The target is the catalytic subunit of molybdopterin synthase from Sphingobium, an enzyme of molybdenum cofactor biosynthesis. The site is a patch of helices, strands and loops, which a 79-residue minibinder meets with its second and third helices.

Target sequence: MRVTAEDFEPGTELGQLEALPGGAVASFTGLVRDDGGLEALHLEQYPGMTQRQLEAVVAQAADRWPLLGITVIHRHGTLPVGARIVFVGTASSHRVAALESCAFLIDWLKVSAPFWKRAIRADGTGEWVDAHQADDARAAAWRPD

Starting binder: MSEEDRENAEYRLRLAPAMARLYRKLDRMIKAGVPLRTVRRILWAELQIIFSSANESEQDIVVEANERLAARIRKLAAQ

Computed backbone of the complex, before any changes:
Amino acid sequence: MRVTAEDFEPGTELGQLEALPGGAVASFTGLVRDDGGLEALHLEQYPGMTQRQLEAVVAQAADRWPLLGITVIHRHGTLPVGARIVFVGTASSHRVAALESCAFLIDWLKVSAPFWKRAIRADGTGEWVDAHQADDARAAAWRPD
Amino acid sequence: MSEEDRENAEYRLRLAPAMARLYRKLDRMIKAGVPLRTVRRILWAELQIIFSSANESEQDIVVEANERLAARIRKLAAQ
Repeated sequence: MRVTAEDFEPGTELGQLEALPGGAVASFTGLVRDDGGLEALHLEQYPGMTQRQLEAVVAQAADRWPLLGITVIHRHGTLPVGARIVFVGTASSHRVAALESCAFLIDWLKVSAPFWKRAIRADGTGEWVDAHQADDARAAAWRPD
Repeated sequence: MSEEDRENAEYRLRLAPAMARLYRKLDRMIKAGVPLRTVRRILWAELQIIFSSANESEQDIVVEANERLAARIRKLAAQ
């Protein structure tokens, strides 16, 4: 897993997970969405800390579900509309484990991962983007209290 | 108890007052109406300072502290 400025190929990452002897693979690719006027999304990480927190949540997923492989890639920097932001892939011998762990990681990335985001619009305005309330509820549902 | 376990326990004790101070600062900001995204940025910026001066074992402890504090902040903002 990695935090990187470089683009990635979901098909390559998916193929590596499919090579594992589990039979179930789940994946998600997040893209910068055009919401009418958006040119780019700028994402910043916290050097070292963002990567370490990603490693910790991947370890949590590996403890919680019987996984054979986990791939998480999250980009940083200025990403134009349509660019890939994030890939999550999970492999298991159990369908539910692959699906649930993938959803758990996606929800954590949307809500808890230490990135901050700024929309860059055609009119030159920028604004910081926060997590959606629905994403917060889903992420909270995964946490043991 | 191993030497590493003892050193980590000592670090957790040293870290706890800084986390408590940070929590109170963020709590005041939330109660004053500061948007959650701004509160989170301040949380992460302050934790990055602590993280960058910590060794590898201590960095895992800082990551645990961030997760707990972020959860408390979300819970507080929902009230």

Every structure here is computed, and every gain, loss or tie is an estimate rather than a measurement. Each mutant of the binder is built on and compared with the reference, the best design so far.

## Positions 36, 41 and 48

Suppose a colleague says that leucine 36 to histidine, arginine 41 to valine and glutamine 48 to methionine together weaken predicted binding. Do you agree? You should: the mutant fares far worse, with no reliable pose.

In helix 2, Leu36 only grazes the target, but Arg41 lies against the target's Trp116 and Trp128, and Gln48 hydrogen-bonds to its Pro47 backbone. Methionine cannot make that bond, though we cannot blame any one mutation.

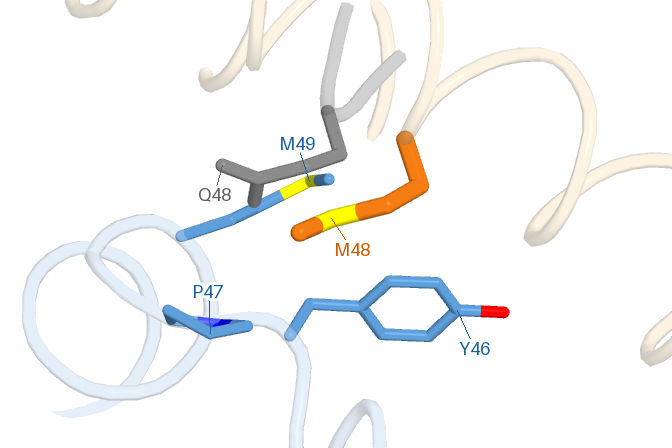
Glutamine 48 to methionine beside the target's Tyr46, Pro47 and Met49, with the old side chain gray, the new one orange and target residues blue. Here and below, any dashes link polar atoms that lie close in one sampled model; a bond that most other predictions lack is treated as absent in the text.

## Position 45

Had we changed alanine 45 to glutamate, would the modelled grip be firmer? No, about as firm as before.

Alanine, in helix 2, brushes the target's Tyr46. Glutamate also reaches its Trp116, but both touches are faint and apparently add little.

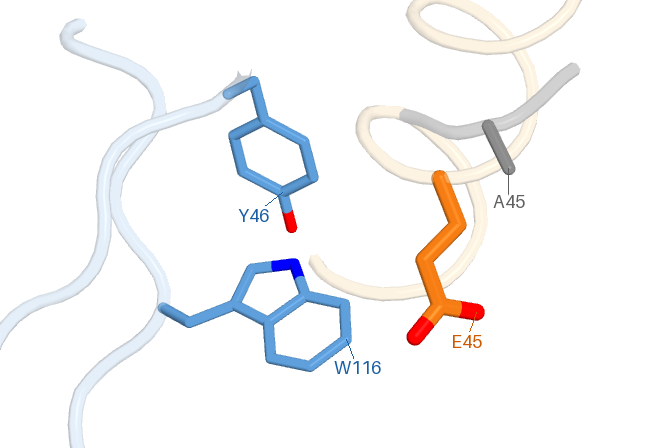
Alanine 45 to glutamate, with the target's Tyr46 and Trp116.

## Position 67

How does glutamate 67 to methionine alter predicted recognition? It improves, and this mutant becomes the reference.

This helix 3 position gives up a hydrogen bond to the target's Gln60 and settles against its Ala56 and Val57. A flexible, nonpolar side chain probably suits those small hydrophobic residues better than a charged one.

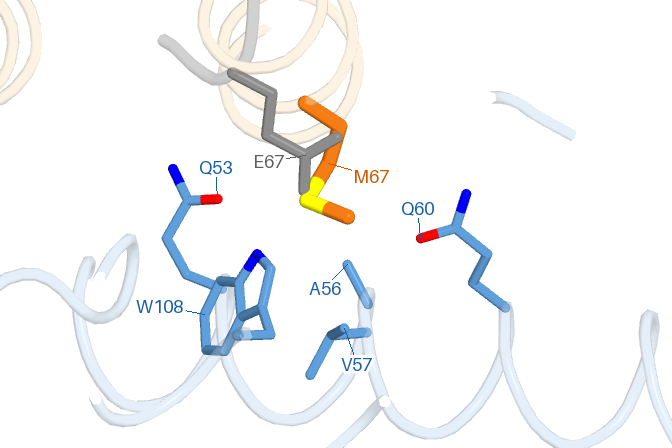
Glutamate 67 to methionine among the target's Gln53, Ala56, Val57, Gln60 and Trp108.

## Positions 56, 59 and 60

Do glutamate 56 to methionine, glutamine 59 to serine and aspartate 60 to lysine improve on the reference? No, they are a large predicted step backward, leaving no trustworthy pose.

All three original helix 3 residues engage the target's Arg52, Asp60 through a salt bridge. Removing two negative charges and adding a positive one plausibly makes this region inhospitable to arginine.

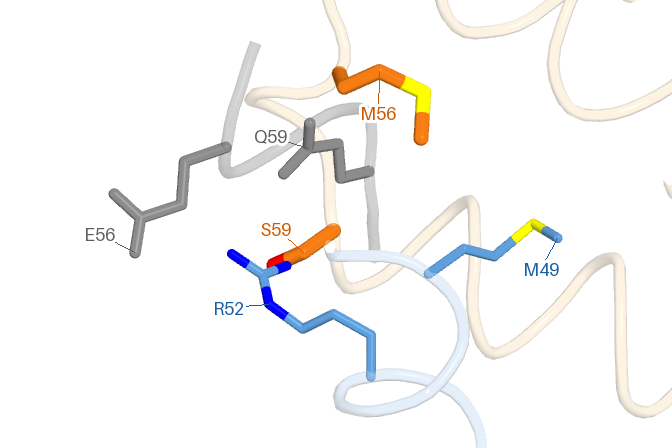
Glutamate 56 to methionine and glutamine 59 to serine, laid onto the earlier pose by the target's Met49 and Arg52.

## Positions 41, 60 and 63

Which way does predicted affinity move with arginine 41 to histidine, aspartate 60 to glutamine and valine 63 to serine? It stays about level, so we keep the reference.

The pose shifts. His41 still lies on the target's Trp116 and hydrogen-bonds to its Tyr46. Gln60 holds the target's Arg52 by a hydrogen bond instead of a salt bridge, and Ser63 trades packing for a hydrogen bond to the target's Gln53. The new contacts may offset the lost ones.

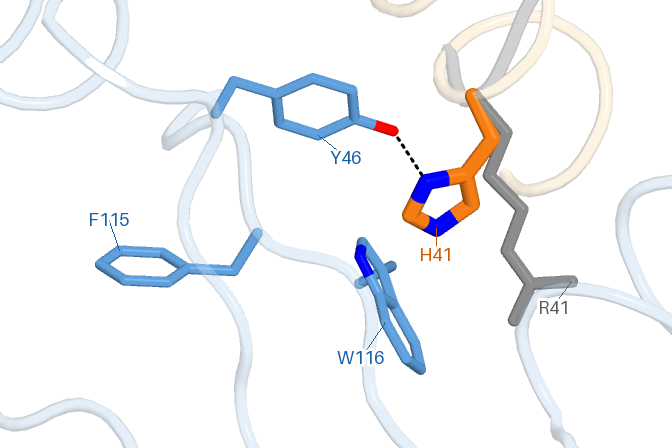
Arginine 41 to histidine near the target's Tyr46, Phe115 and Trp116, with the old binder laid onto the new pose.

## Positions 37, 41 and 51

Should arginine 37 to lysine, arginine 41 to histidine and phenylalanine 51 to isoleucine count as a gain in computed binding? No, the loss is large, and the binder cannot be placed with confidence.

In helix 2, Arg37 pairs with the target's Asp130, while Phe51 covers its Gly48, Met49 and Arg52. His41 was tolerated in other company, so we might suspect the loss of that broad ring, but nothing isolates it.

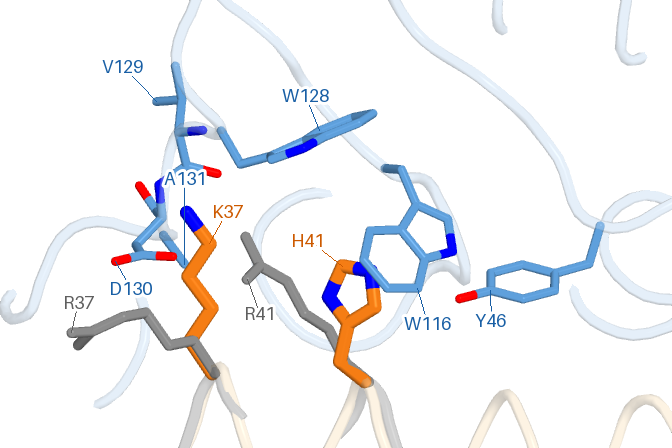
Arginine 37 to lysine and arginine 41 to histidine, laid onto the earlier pose near the target's Tyr46, Trp116, Trp128 and Asp130.

## Positions 40, 44 and 66

Is someone who expects poorer binding from arginine 40 to leucine, tryptophan 44 to tyrosine and asparagine 66 to leucine in line with the prediction? Yes, the mutant does far worse and has no dependable pose.

Leucine can replace neither Arg40's salt bridge to the target's Asp136 nor Asn66's hydrogen bond to its Gln53. Tyrosine also changes the ring resting on the target's Tyr46, Ala113 and Pro114. Any of these could contribute.

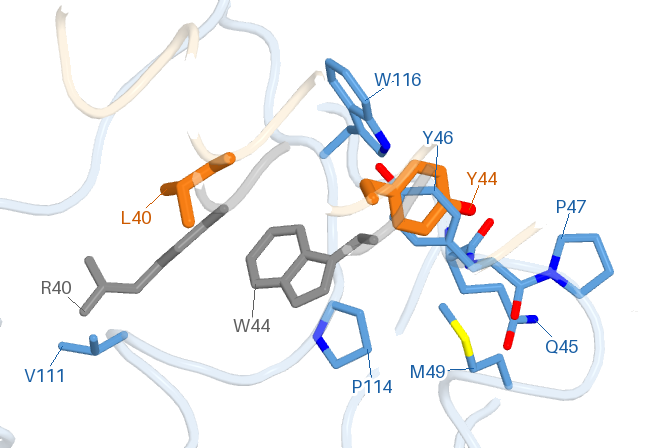
Tryptophan 44 to tyrosine and arginine 40 to leucine, laid onto the earlier pose near the target's Tyr46, Val111, Pro114 and Trp116.

## Positions 48, 51 and 67

With glutamine 48 to methionine, phenylalanine 51 to tyrosine and methionine 67 to glutamate, would the binder be expected to hold more firmly? No, far less firmly, and no clear pose emerges.

The mutant undoes our earlier gain, removes Gln48's hydrogen-bonding amide and adds a hydroxyl to the ring by the target's Met49. Notice that both mutants with methionine at 48 have fared badly.

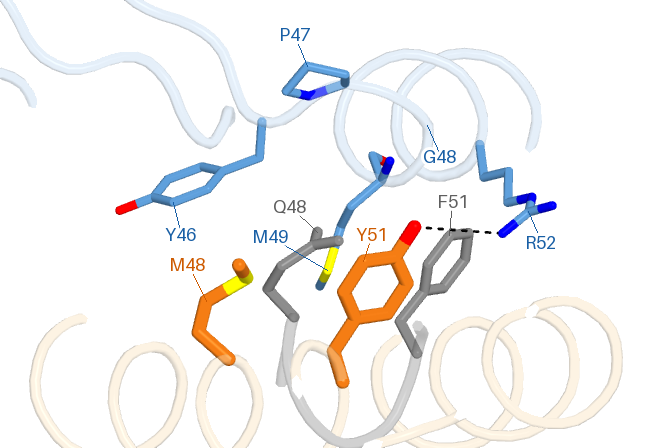
Phenylalanine 51 to tyrosine and glutamine 48 to methionine, beside the target's Tyr46, Pro47, Gly48, Met49 and Arg52.

## Position 40

What does arginine 40 to leucine alone do to modelled recognition? It leaves it essentially unchanged, and the reference stands.

The salt bridge to the target's Asp136 disappears, and leucine finds no lasting partner. That bridge seems dispensable in this pose, perhaps because small rearrangements along helix 3 compensate.

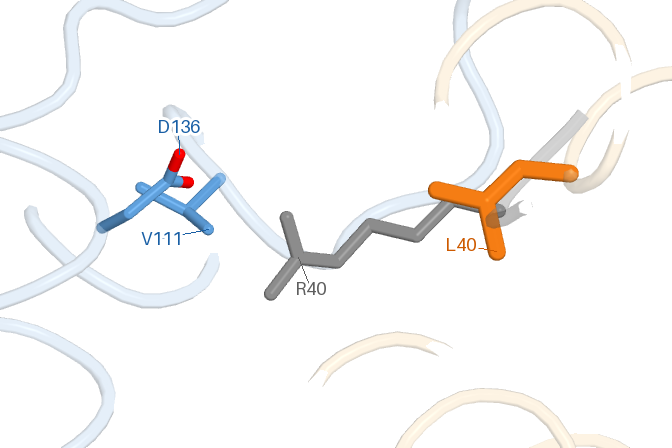
Arginine 40 to leucine, with the target's Val111 and Asp136.

## Position 48

Is glutamine 48 to valine a predicted improvement? No, it is a major setback, with no convincing pose.

Glutamine fits against the target's Tyr46 and Met49 while bonding to its Pro47 backbone. Short, branched valine has neither the reach nor the polar group, which probably explains why this single mutation costs so much.

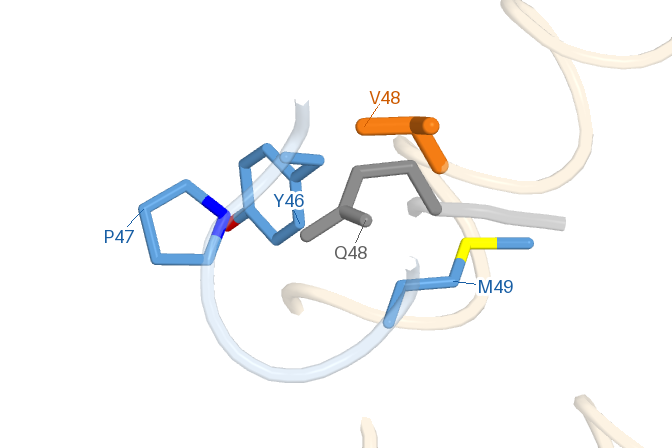
Glutamine 48 to valine, with the target's Tyr46, Pro47 and Met49.

## Position 56

Where does glutamate 56 to valine send the computed affinity? Sharply downward, and the pose becomes uncertain.

Glu56 bonds to the target's Arg52 through its own backbone, which valine retains, so the contacts do not explain this. Its negative charge or its support for helix 3 may matter.

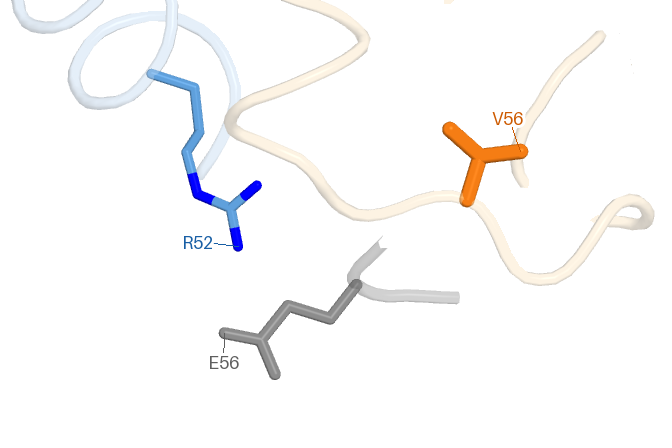
Glutamate 56 to valine, laid onto the earlier pose beside the target's Arg52.

## Positions 37, 45 and 75

Do arginine 37 to histidine, alanine 45 to aspartate and lysine 75 to arginine make a gain-of-binding mutant? Yes, by prediction they do, and all three pass into the reference.

His37 gives up the salt bridge to the target's Asp130, but bonds to it through the binder's backbone and rests against the target's Trp128. Asp45 packs against and hydrogen-bonds to the target's Tyr46, which alanine and glutamate only brushed. In helix 3, Arg75 grazes the target's Ala140, where lysine had no steady partner. The credit belongs to the group.

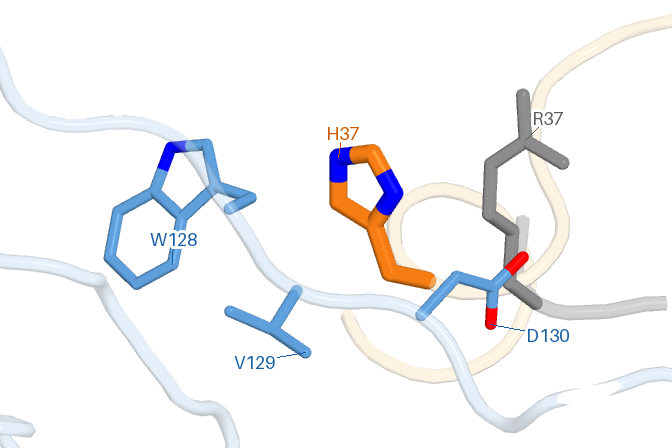
Arginine 37 to histidine, with the target's Trp128, Val129 and Asp130.

## Position 48 again

A colleague expects glutamine 48 to lysine to bind more poorly than the reference. Does the calculation agree? Yes, it predicts far poorer binding.

Lysine still lies against the target's Tyr46 but loses its Met49 and the bond to its Pro47 backbone. Length alone seems insufficient: glutamine's neutral amide probably supplies a fit that methionine, valine and lysine miss.

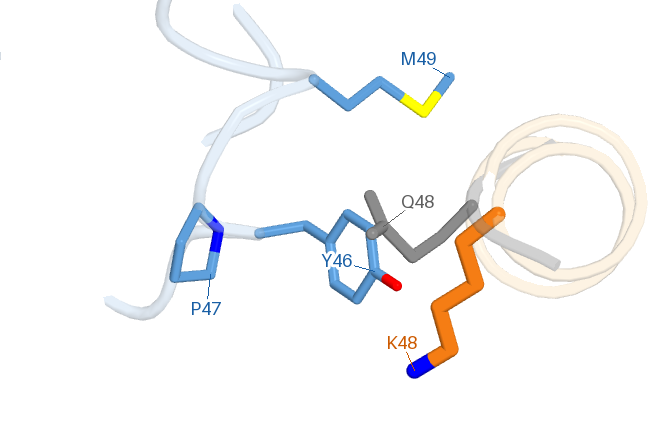
Glutamine 48 to lysine, with the target's Tyr46, Pro47 and Met49.

## Position 44

Had we changed tryptophan 44 to histidine, would the predicted hold be firmer? Yes, and we carry this mutation forward.

The smaller ring keeps the target's Tyr46 and Pro114 and lets go of its Ala113. One helical turn away, the binder's Arg40 now packs against the target's Ser112 and hydrogen-bonds to its backbone. Shedding bulk may let helix 2 seat better.

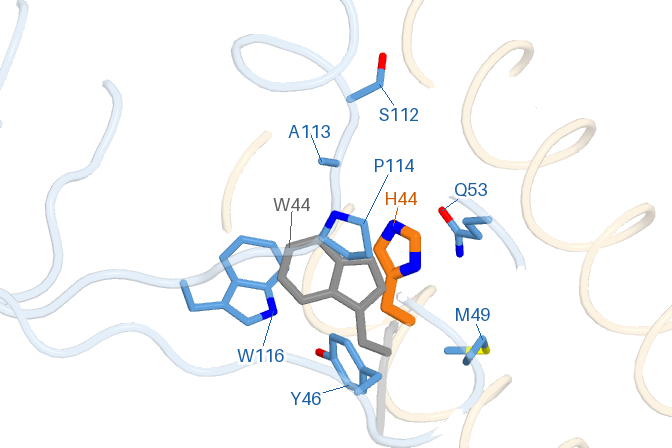
Tryptophan 44 to histidine, with target residues including Tyr46, Ser112, Ala113 and Pro114.

## Position 40 again

How does arginine 40 to leucine affect predicted recognition in this reference? It worsens, so arginine stays.

Leucine loses the packing and backbone bond at the target's Ser112 and only skims its Trp116. The same mutation was neutral earlier, presumably because arginine had not yet gained these contacts. A residue's value depends on its neighbours.

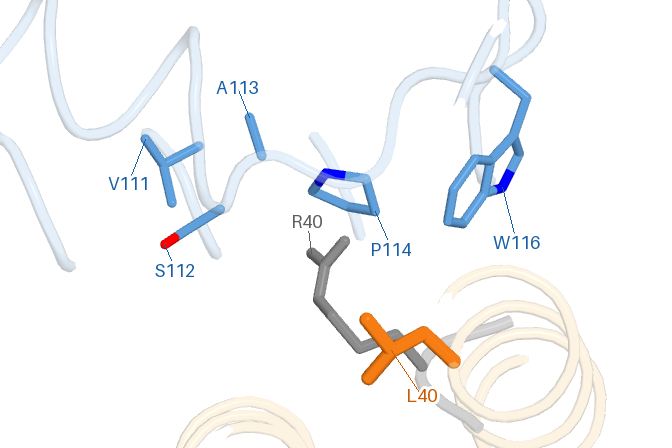
Arginine 40 to leucine, with the target's Val111, Ser112, Ala113, Pro114 and Trp116.

## Position 18

Is alanine 18 to isoleucine an improvement in the model? No, it is a step backward.

Neither residue, in helix 1, steadily touches the target, so contacts offer no explanation. The extra bulk might disturb the binder's own fold.

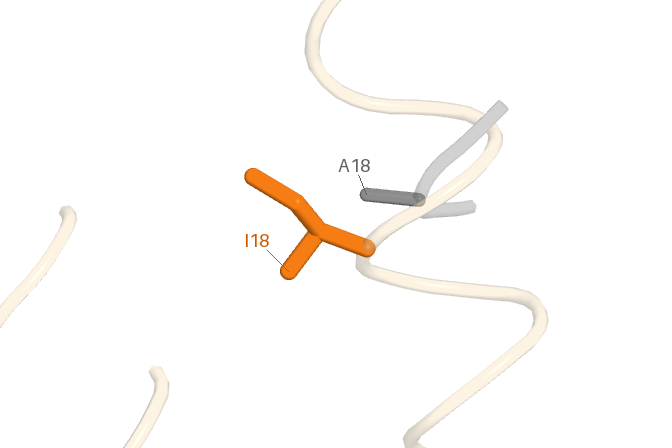
Alanine 18 to isoleucine, with no target residue close enough to be drawn.

## What the target wants

The best design carries His37, His44, Asp45, Met67 and Arg75. It is predicted to bind far better than the starting binder, with a confidently modelled interface.

Final binder: MSEEDRENAEYRLRLAPAMARLYRKLDRMIKAGVPLHTVRRILHDELQIIFSSANESEQDIVVEANMRLAARIRRLAAQ

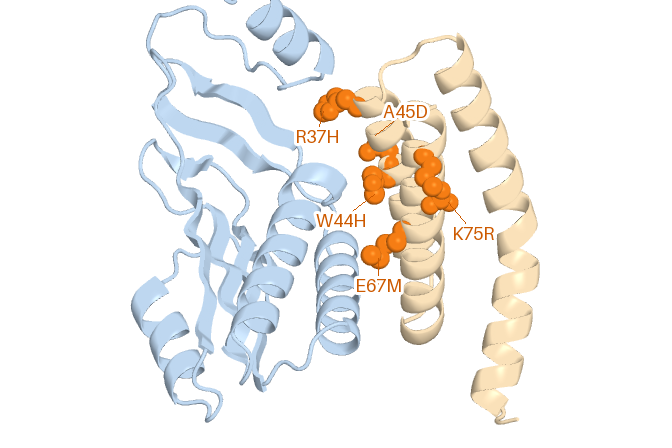
The final complex, target pale blue and binder pale orange, with side chains that differ from the start as orange spheres.

On binder helix 2, the predictions favor glutamine at 48 for the target's Pro47 backbone, a compact histidine at 44 against its Tyr46 and Pro114, and, alongside that histidine, arginine at 40 to reach its Ser112. The best design also sets Asp45 against the target's Tyr46, His37 and Arg41 against its Trp116, and Leu47 and Phe51 against its Met49, though none of these is tested in isolation.

On helix 3, the predictions favor keeping Glu56, with polar or acidic partners at 59 and 60 for the target's Arg52, and a flexible, nonpolar methionine at 67 against its Gln53, Ala56 and Trp108. They argue against replacing Gln48, putting valine at 56 or isoleucine at 18 and, less certainly, bringing positive charge near the target's Arg52.